Engineer: The target is the exodeoxyribonuclease 7 small subunit from Negativicutes: MRKTKNNPSADITFEDALLKLEIIVDDLEKGELSLEDALANFAQGVSLSQLCLEKLSSAEEQIDLILEEKQGRVTTKPLQLQEEAPC

The starting nanobody, numbered sequentially along its chain, is: QLQLQESGPGLVKPSETLSLTCTVSGGSISLLNYDWGWIRQPPGKGLEWIGDIFGKRITDYNPSLENRVTISVDTSKNQFSLKLSSVTAADTAVYYCARSDIIYDPDDDKIVRGQGTLVTVSS

Folding the sequences together gives this model.
């Protein structure tokens, strides 16, 4: 759902965040921005990357809970691999 | 202080193209923190999202309008624009340009919009 008056509470999806991250990276690589804009856009890229990591961690936790329920045991697997994933 | 100001003709003939420009002051349209977009309010009705643009090239349009809508950016003028083709009387509305954060924060979900401009479609 779009961020509109009719649905203002919709979070950005993982796929949308990844697409926008790709655009930010592409824009930074072109080097056509002022220093101030480049720094701001780099900071936004970091924020989107962190959001992507959070969404992946949540998905892994959901998968662990599903496997736990089907096997009748408690299994926990902390997400340790993807702190700098590009998303 | 960030301000958005709509400009363009207030009267458009049926079947022609409605063309509006939003001038951004107090901020940079080159920042990739935001979607830049257009909403409208037909007389006596609620707000309707038209579409937005990210990064000068990723557009997202209301499916009911997508065949007639073009949103574009001119970074040299710090402006973005709306073109709505083949207009009818149903397109008469107050049109607002808007900026929204690409990362939604339920505690601080602010959309910054202009004062609005009435566009009437009439013979």
């Amino acid at each position: 759902m779009r961020k509109t008056k009719n649905n203002p509470s919709a979070d950005i999806t993982f796929e949308d965040a990844l697409l926008k991250l790709e655009i930010i990276v592409d824009d930074l690589e072109k080097g056509e921005l002022s220093l101030e804009d480049a720094l701001a856009n780099f900071a936004q890229g970091v924020s989107l990357s962190q959001l992507c990591l959070e969404k992946l961690s949540s998905a892994e936790e959901q998968i662990d809970l599903i496997l736990e329920e089907k096997q009748g045991r408690v299994t926990t697997k902390p997400l340790q691999l993807q702190e700098e994933a590009p998303c | 202080q960030l301000q958005l100001q709509e400009s363009g003709p207030g009267l458009v003939k049926p079947s022609e193209t409605l063309s509006l420009t939003c001038t951004v002051s107090g901020g940079s349209i080159s920042l990739l923190n935001y979607d830049w977009g257009w909403i409208r309010q037909p007389p006596g009705k609620g707000l309707e999202w038209i579409g937005d643009i990210f990064g000068k090239r990723i557009t997202d349009y209301n499916p009911s309008l997508e065949n007639r809508v073009t949103i574009s950016v001119d970074t040299s003028k710090n402006q973005f624009s709306l073109k709505l083709s083949s207009v009818t009387a149903a397109d008469t509305a107050v049109y607002y340009c808007a900026r929204s954060d690409i990362i939604y924060d339920p505690d601080d979900d602010k959309i910054v919009r202009g004062q609005g401009t009435l566009v009437t479609v009439s013979s």

Analyst: Every structure and every effect on binding here comes from computation, not experiment.

Engineer: The binder's Phe54, in CDR2, rests against target Lys20, Ile23 and Ile24, while its Asp60 has no steady contact. Is the mutant with F54L and D60E a stronger binder?

Analyst: No, it's predicted to be weaker, so the starting design remains the incumbent. No reliable pose emerges. Leucine may cover that hydrophobic patch less fully than a ring, but either mutation could be responsible.

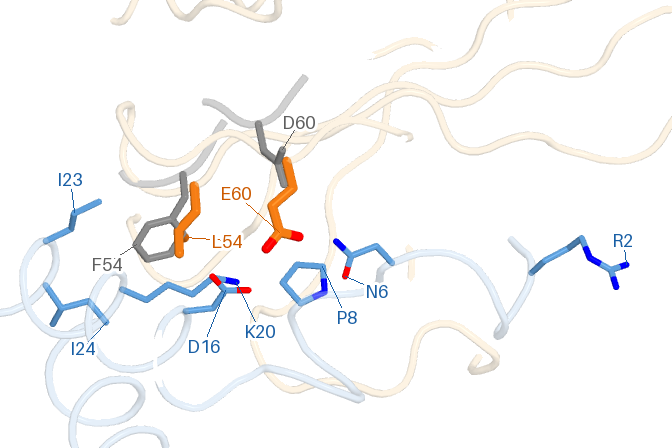
F54L and D60E, with old side chains gray, new ones orange, and target residues including Lys20, Ile23 and Ile24 blue. Only one of the repeated predictions is pictured each time, with dashes for its possible hydrogen bonds; only those that persist from model to model count as bonds in the text.

Engineer: Leu32 in CDR1 contacts target Ile24, Asp27 and Asn41, with a backbone hydrogen bond to Asn41. Ser100 in CDR3 grazes target Lys3. Before I order L32G with S100G, does the pair hurt binding?

Analyst: Yes, predicted binding suffers, and the placement becomes uncertain. Losing leucine's packing is a plausible cause, though the glycines might also loosen their loops.

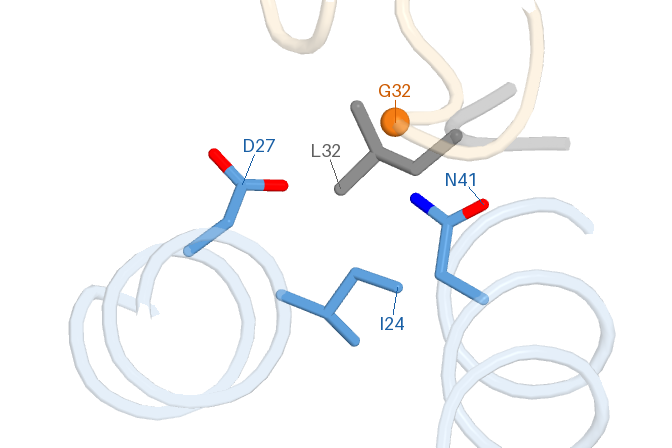
L32G laid onto the earlier pose, with target Ile24, Asp27 and Asn41.

Engineer: Asp35 in CDR1 forms a salt bridge with target Lys20. Does the D35G mutant bind less well than the incumbent?

Analyst: Yes, less well, by the prediction. Without a dependable pose, I can't tell whether the cost comes from the missing charge or from glycine making the backbone more flexible.

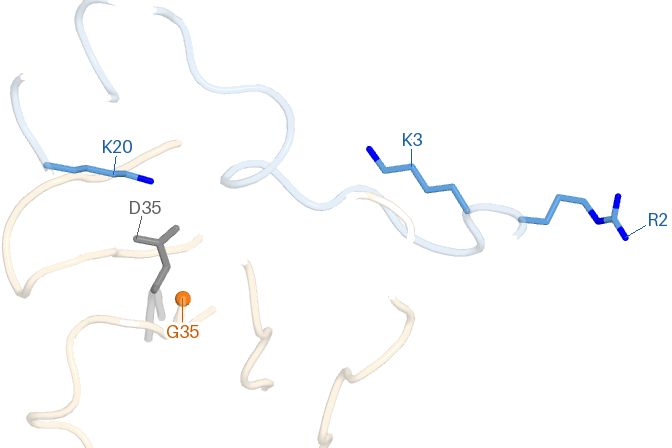
D35G with target Arg2, Lys3 and Lys20.

Engineer: Asn33 in CDR1 lies against target Gln44, and Ile102 in CDR3 against target Lys20, Gln44 and Leu48. Could N33R with I102Y weaken the interaction?

Analyst: Unlikely; the pair is predicted to strengthen it, and both mutations enter the incumbent. Arg33 still meets Gln44. Tyr102 packs against target Ile12, Lys20 and Leu48 and hydrogen-bonds to Gln44. Elsewhere, binder Leu31 trades target Asp37 for Ala40, binder Asp60 gains target Met1, and binder Trp49 loses target Thr4. Tyrosine's ring and hydroxyl seem suited to this partly polar surface, but the credit belongs to the pair.

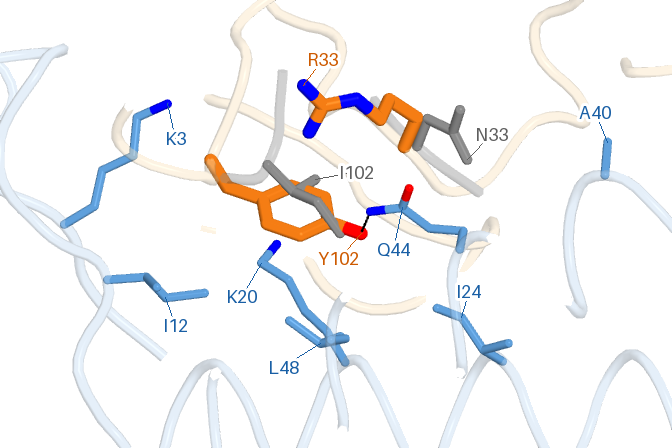
I102Y and N33R with target Ile12, Lys20, Gln44 and Leu48.

Engineer: Binder Asp60 now touches target Met1 and Arg2, and Tyr102 has those new contacts. Were the binder to carry D60N and Y102I, how would it fare?

Analyst: It's expected to do worse than the incumbent. The pose shifts, and Asn60 only brushes target Asp16 and Lys20. Ile102 meets target Lys20, Gln44 and Leu48 but lacks the Ile12 contact and the hydrogen bond, which may explain part of the loss.

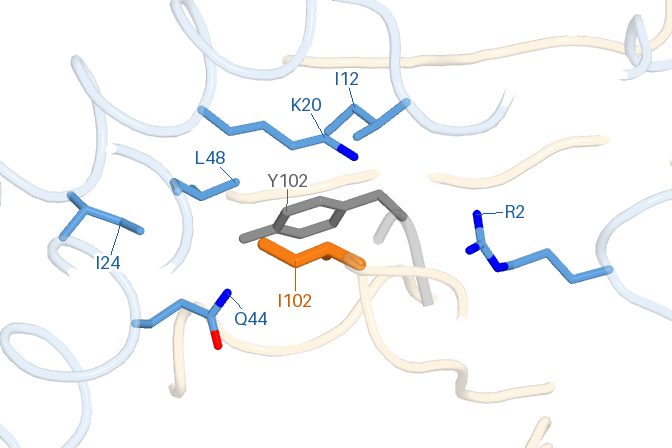
Y102I with target Ile12, Lys20, Gln44 and Leu48.

Engineer: Binder Phe54 still covers target Lys20, Ile23 and Ile24. What does F54Q do to affinity?

Analyst: It lowers predicted affinity sharply, leaving no convincing pose. A polar amide is probably a poor partner for two isoleucines and the hydrocarbon stem of a lysine.

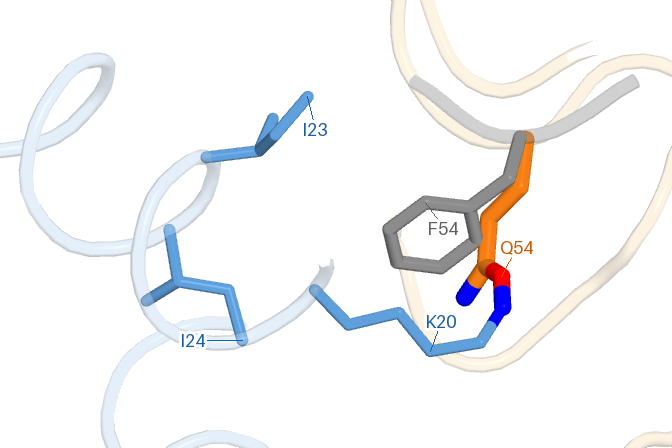
F54Q with target Lys20, Ile23 and Ile24.

Engineer: Binder Arg33 leans on target Gln44, and Gly55 in CDR2 just reaches target Ile23. Is the mutant with R33N and G55S a stronger binder?

Analyst: No, it's predicted to be far weaker, and its position is unresolved. Arginine's reach may matter, or serine may crowd a turn that needs glycine; the pair doesn't separate these.

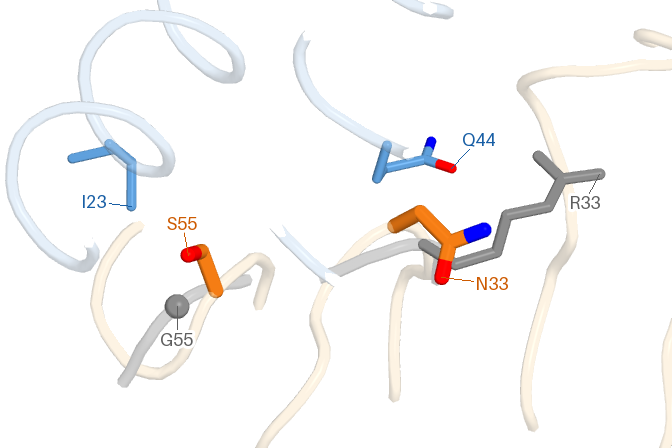
R33N and G55S laid onto the earlier pose, with target Ile23 and Gln44.

Engineer: Ile103 in CDR3 skims target Gln44 and Leu51. Before I put I103L on the order sheet, does it hurt binding?

Analyst: No, it's actually predicted to help, and it joins the incumbent. Leu103 lightly touches target Gln44, Ser47, Leu48 and Leu51, while binder Ile111 replaces Asp60 against target Met1. Moving the branch farther from the backbone may fit this helix better, though such light contacts explain little.

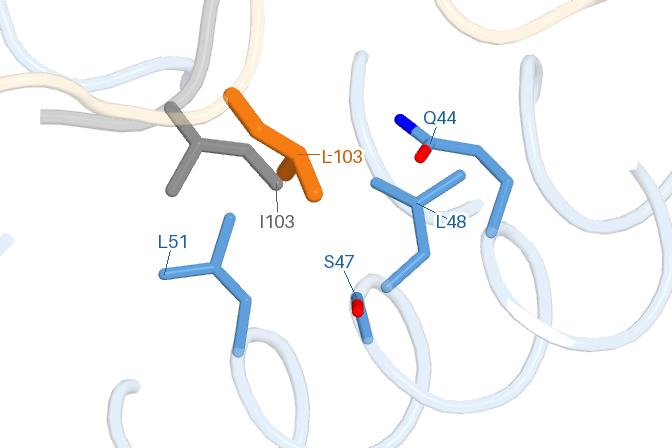
I103L with target Gln44, Ser47, Leu48 and Leu51.

Engineer: Take R33Y with F54Y, where binder Arg33 meets target Gln44 and binder Phe54 covers the patch around target Ile23. Does that mutant bind less well than the incumbent?

Analyst: Yes, far less well in the prediction, with no trustworthy pose. Burying a hydroxyl at 54 could be costly, as could a bulky ring at 33.

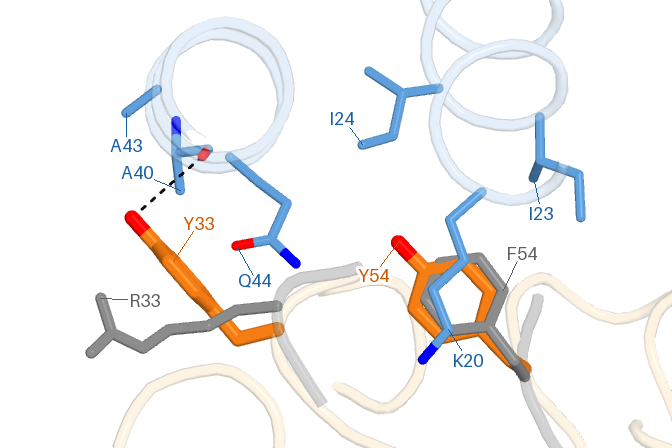
F54Y and R33Y with target Lys20, Ile23, Ile24 and Gln44.

Engineer: Binder Asp35 pairs with target Lys20, which binder Phe54 also touches beside the isoleucines. Could D35Y with F54M weaken the interaction?

Analyst: Yes, it's expected to weaken it greatly. The mutant can't be placed with confidence. Methionine is hydrophobic but lacks a flat face, and tyrosine may crowd the space near Lys20.

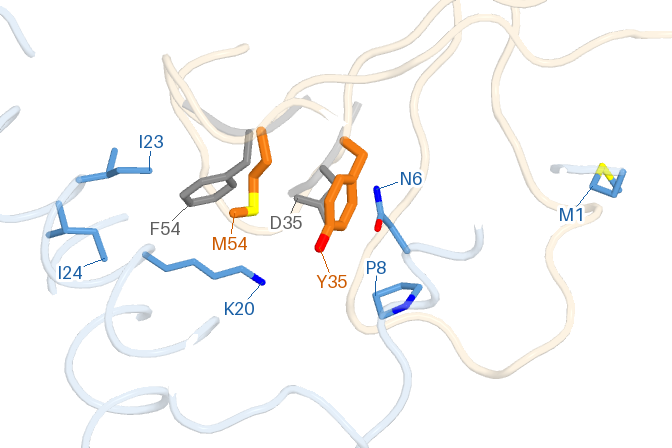
D35Y and F54M with target Lys20, Ile23 and Ile24.

Engineer: Were the incumbent, now with Leu103, to carry F54Q, giving up the ring against target Lys20, Ile23 and Ile24, how would it fare?

Analyst: Far worse again, by the prediction, and with no settled pose. The improvement in CDR3 apparently doesn't make that ring dispensable.

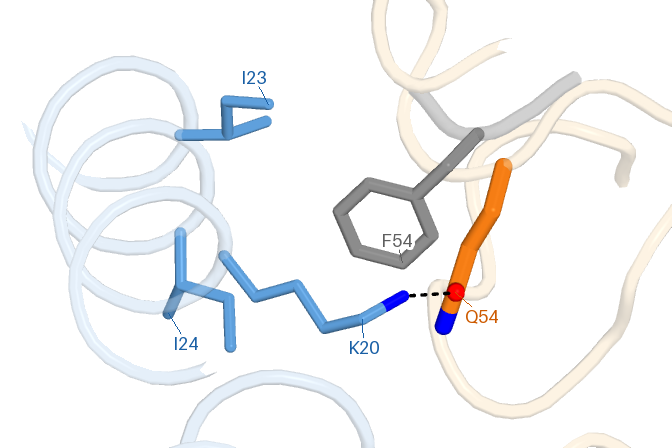
F54Q beside target Lys20, Ile23 and Ile24.

Engineer: Binder Tyr102 sits against target Lys20 and Leu48 and hydrogen-bonds to Gln44. What does Y102E do to affinity?

Analyst: It lowers computed affinity a great deal. Glu102 merely grazes target Ser9 and Lys20, and binder Trp49 loses target Met1. An acid might look attractive near lysine, but no salt bridge appears, and the lost packing and hydrogen bond probably account for the drop.

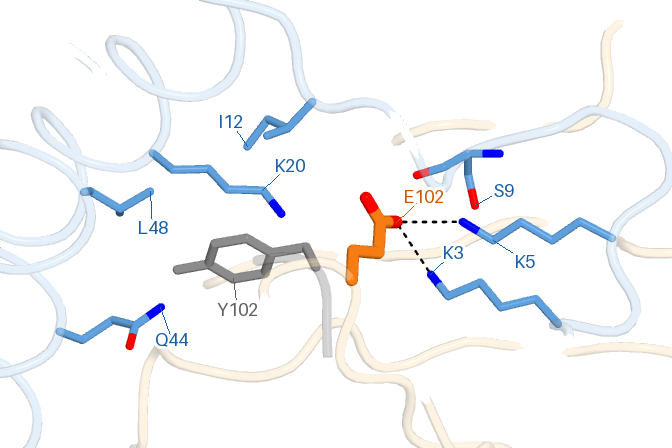
Y102E with target Ser9, Lys20, Gln44 and Leu48.

Engineer: Binder Leu32 nestles among target Ile24, Asp27 and Asn41. Is the L32N mutant a stronger binder?

Analyst: No, it's predicted to be much weaker, with no clear binding position. Asparagine is similar in size and could make the same backbone hydrogen bond, so leucine's hydrophobic character is probably what counts.

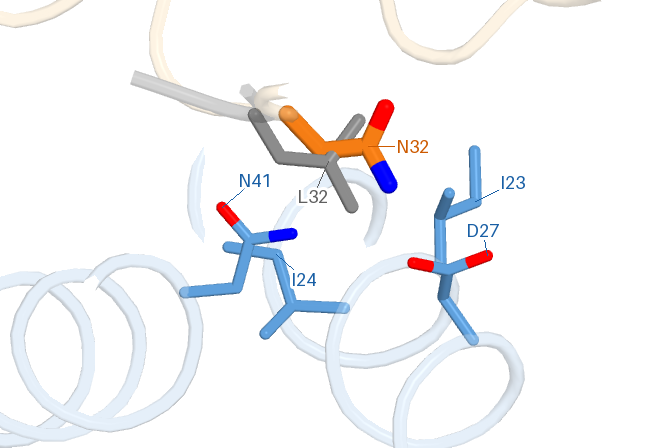
L32N laid onto the earlier pose, with target Ile24, Asp27 and Asn41.

Engineer: Asp108 in CDR3 has no lasting contact with the target. Before I order D108T, does it hurt binding?

Analyst: No, it's predicted to be essentially neutral, and the incumbent keeps Asp108. Thr108 makes no steady contact either, which likely explains the indifference. Binder Arg57 comes near the like-charged target Lys30, without evident net cost.

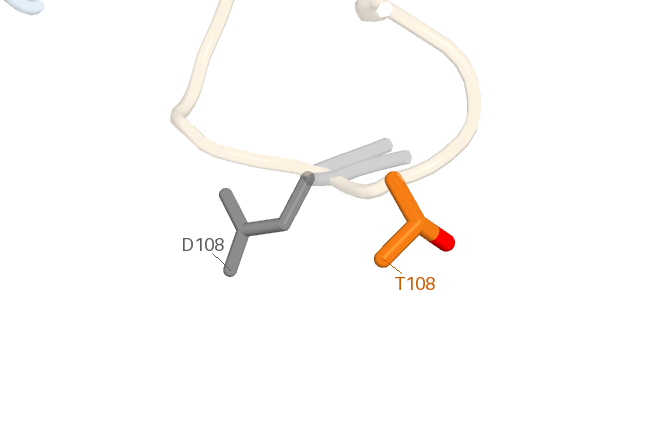
D108T with the old binder laid onto the new pose and no target residue close enough to draw.

Engineer: Binder Leu32 contacts target Ile24, Asp27 and Asn41, while binder Ser100 now brushes target Met1. Does the mutant with L32D and S100W bind less well than the incumbent?

Analyst: Yes, modelled binding is far poorer, and no pose is reliable. Aspartate would put a negative charge beside Asp27 and remove hydrophobic contact with Ile24. That is a plausible cause, though tryptophan's effect isn't isolated.

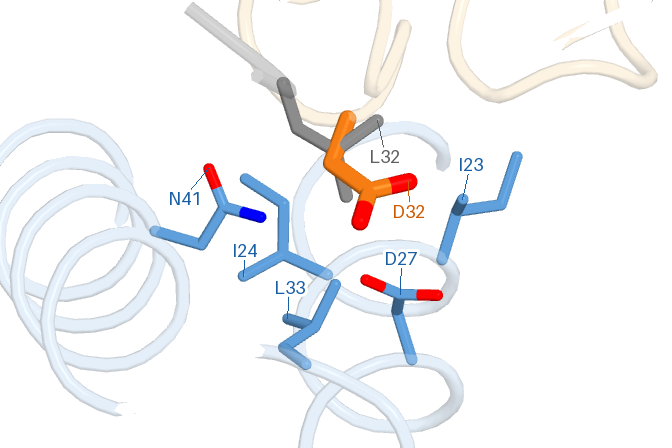
L32D laid onto the earlier pose, with target Ile24, Asp27 and Asn41.

Engineer: Binder Arg33 rests on target Gln44, and Arg57 in CDR2 forms a salt bridge with target Asp26. Could R33T with R57I weaken the interaction?

Analyst: Yes, severely, according to the prediction. The geometry is uncertain, but isoleucine cannot keep the salt bridge, and threonine may be too short to replace arginine. Either could contribute.

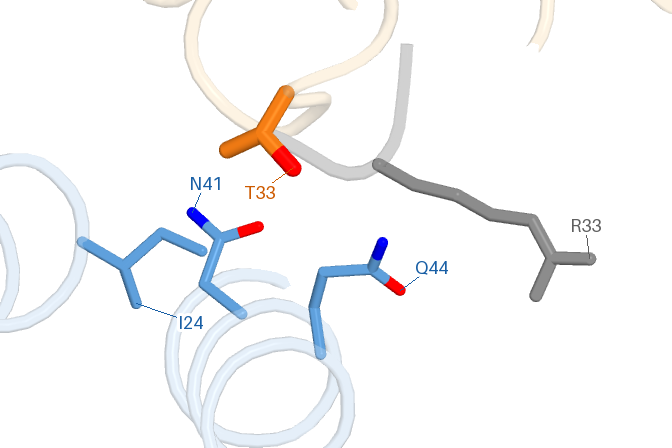
R33T laid onto the earlier pose, with target Ile24, Asn41 and Gln44.

Engineer: Binder Gly55 lightly touches target Ile23, and binder Asp60 now has a salt bridge to target Arg2. Were the binder to carry G55S and D60N, how would it fare?

Analyst: It's expected to fare far worse than the incumbent, and no credible pose emerges. Both mutations have appeared in other losing pairs, but never alone, so crowding at 55 and lost charge at 60 both remain possible.

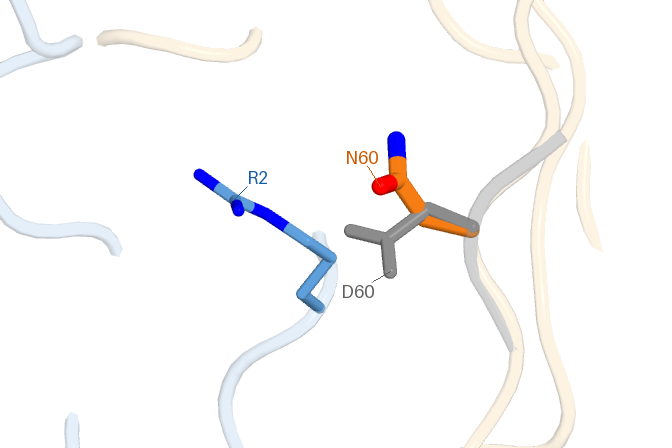
D60N laid onto the earlier pose, with target Arg2.

Engineer: Binder Asp35 still bridges to target Lys20, and binder Ser100 skims target Met1. What do D35T and S100W together do to affinity?

Analyst: They raise predicted affinity, making this mutant the incumbent. Neither Thr35 nor Trp100 holds a steady target contact, but the pose shifts and binder Leu103 gains packing against target Ile12. The benefit may be indirect, through the shape of CDR3, and can't be assigned to either mutation. The salt bridge is evidently dispensable in this setting.

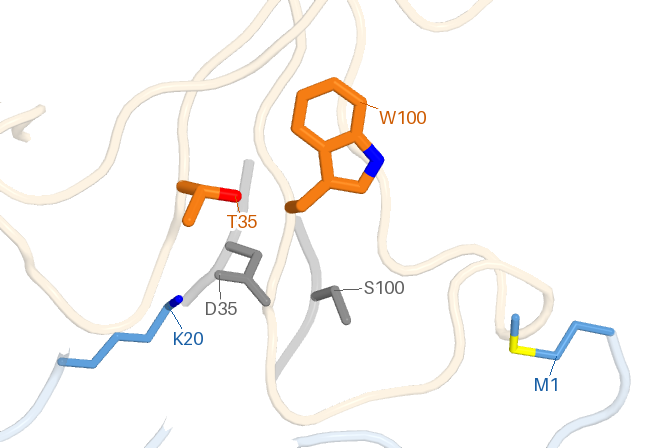
D35T and S100W with target Met1 and Lys20.

Engineer: Which design is best overall?

Analyst: The one carrying N33R, D35T, S100W, I102Y and I103L. It's predicted to bind far better than the start, with moderate confidence in its modelled interface. Its sequence is: QLQLQESGPGLVKPSETLSLTCTVSGGSISLLRYTWGWIRQPPGKGLEWIGDIFGKRITDYNPSLENRVTISVDTSKNQFSLKLSSVTAADTAVYYCARWDYLYDPDDDKIVRGQGTLVTVSS

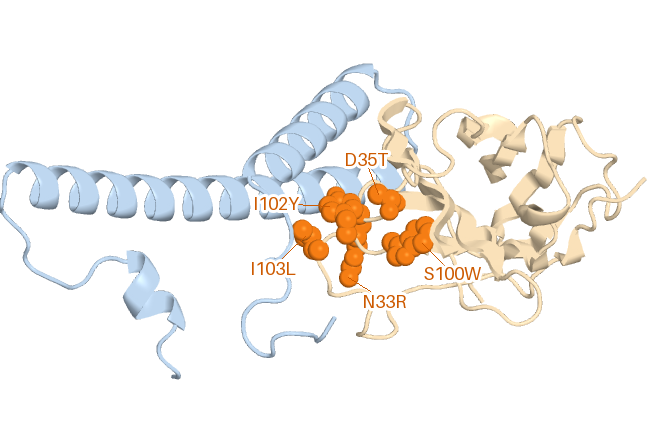
The final complex, with the target pale blue, the binder pale orange, and side chains that differ from the start as orange spheres.

Engineer: What does this target want from a binder?

Analyst: The predictions favor hydrophobic cover for the target helix bearing Lys20, Ile23 and Ile24, supplied by the binder's Leu32 and the plain aromatic ring of Phe54. In CDR3 they favor Tyr102 and Leu103 against target Ile12 and Leu48, with the tyrosine hydrogen-bonding to Gln44. Binder Thr35 and Trp100 are favored as a pair.

Around that core, binder Arg33 meets target Gln44, binder Arg57 pairs with target Asp26, and the CDR1 backbone hydrogen-bonds to target Asn41. Keeping both arginines, along with binder Gly55 and Asp60, looks prudent, though that evidence comes only from double mutants.

The predictions argue against polar replacements at binder positions 32 and 54, glutamate at 102 and glycine at 35. Even leucine, methionine and tyrosine at 54 appear only in losing pairs, so phenylalanine remains the favored choice there.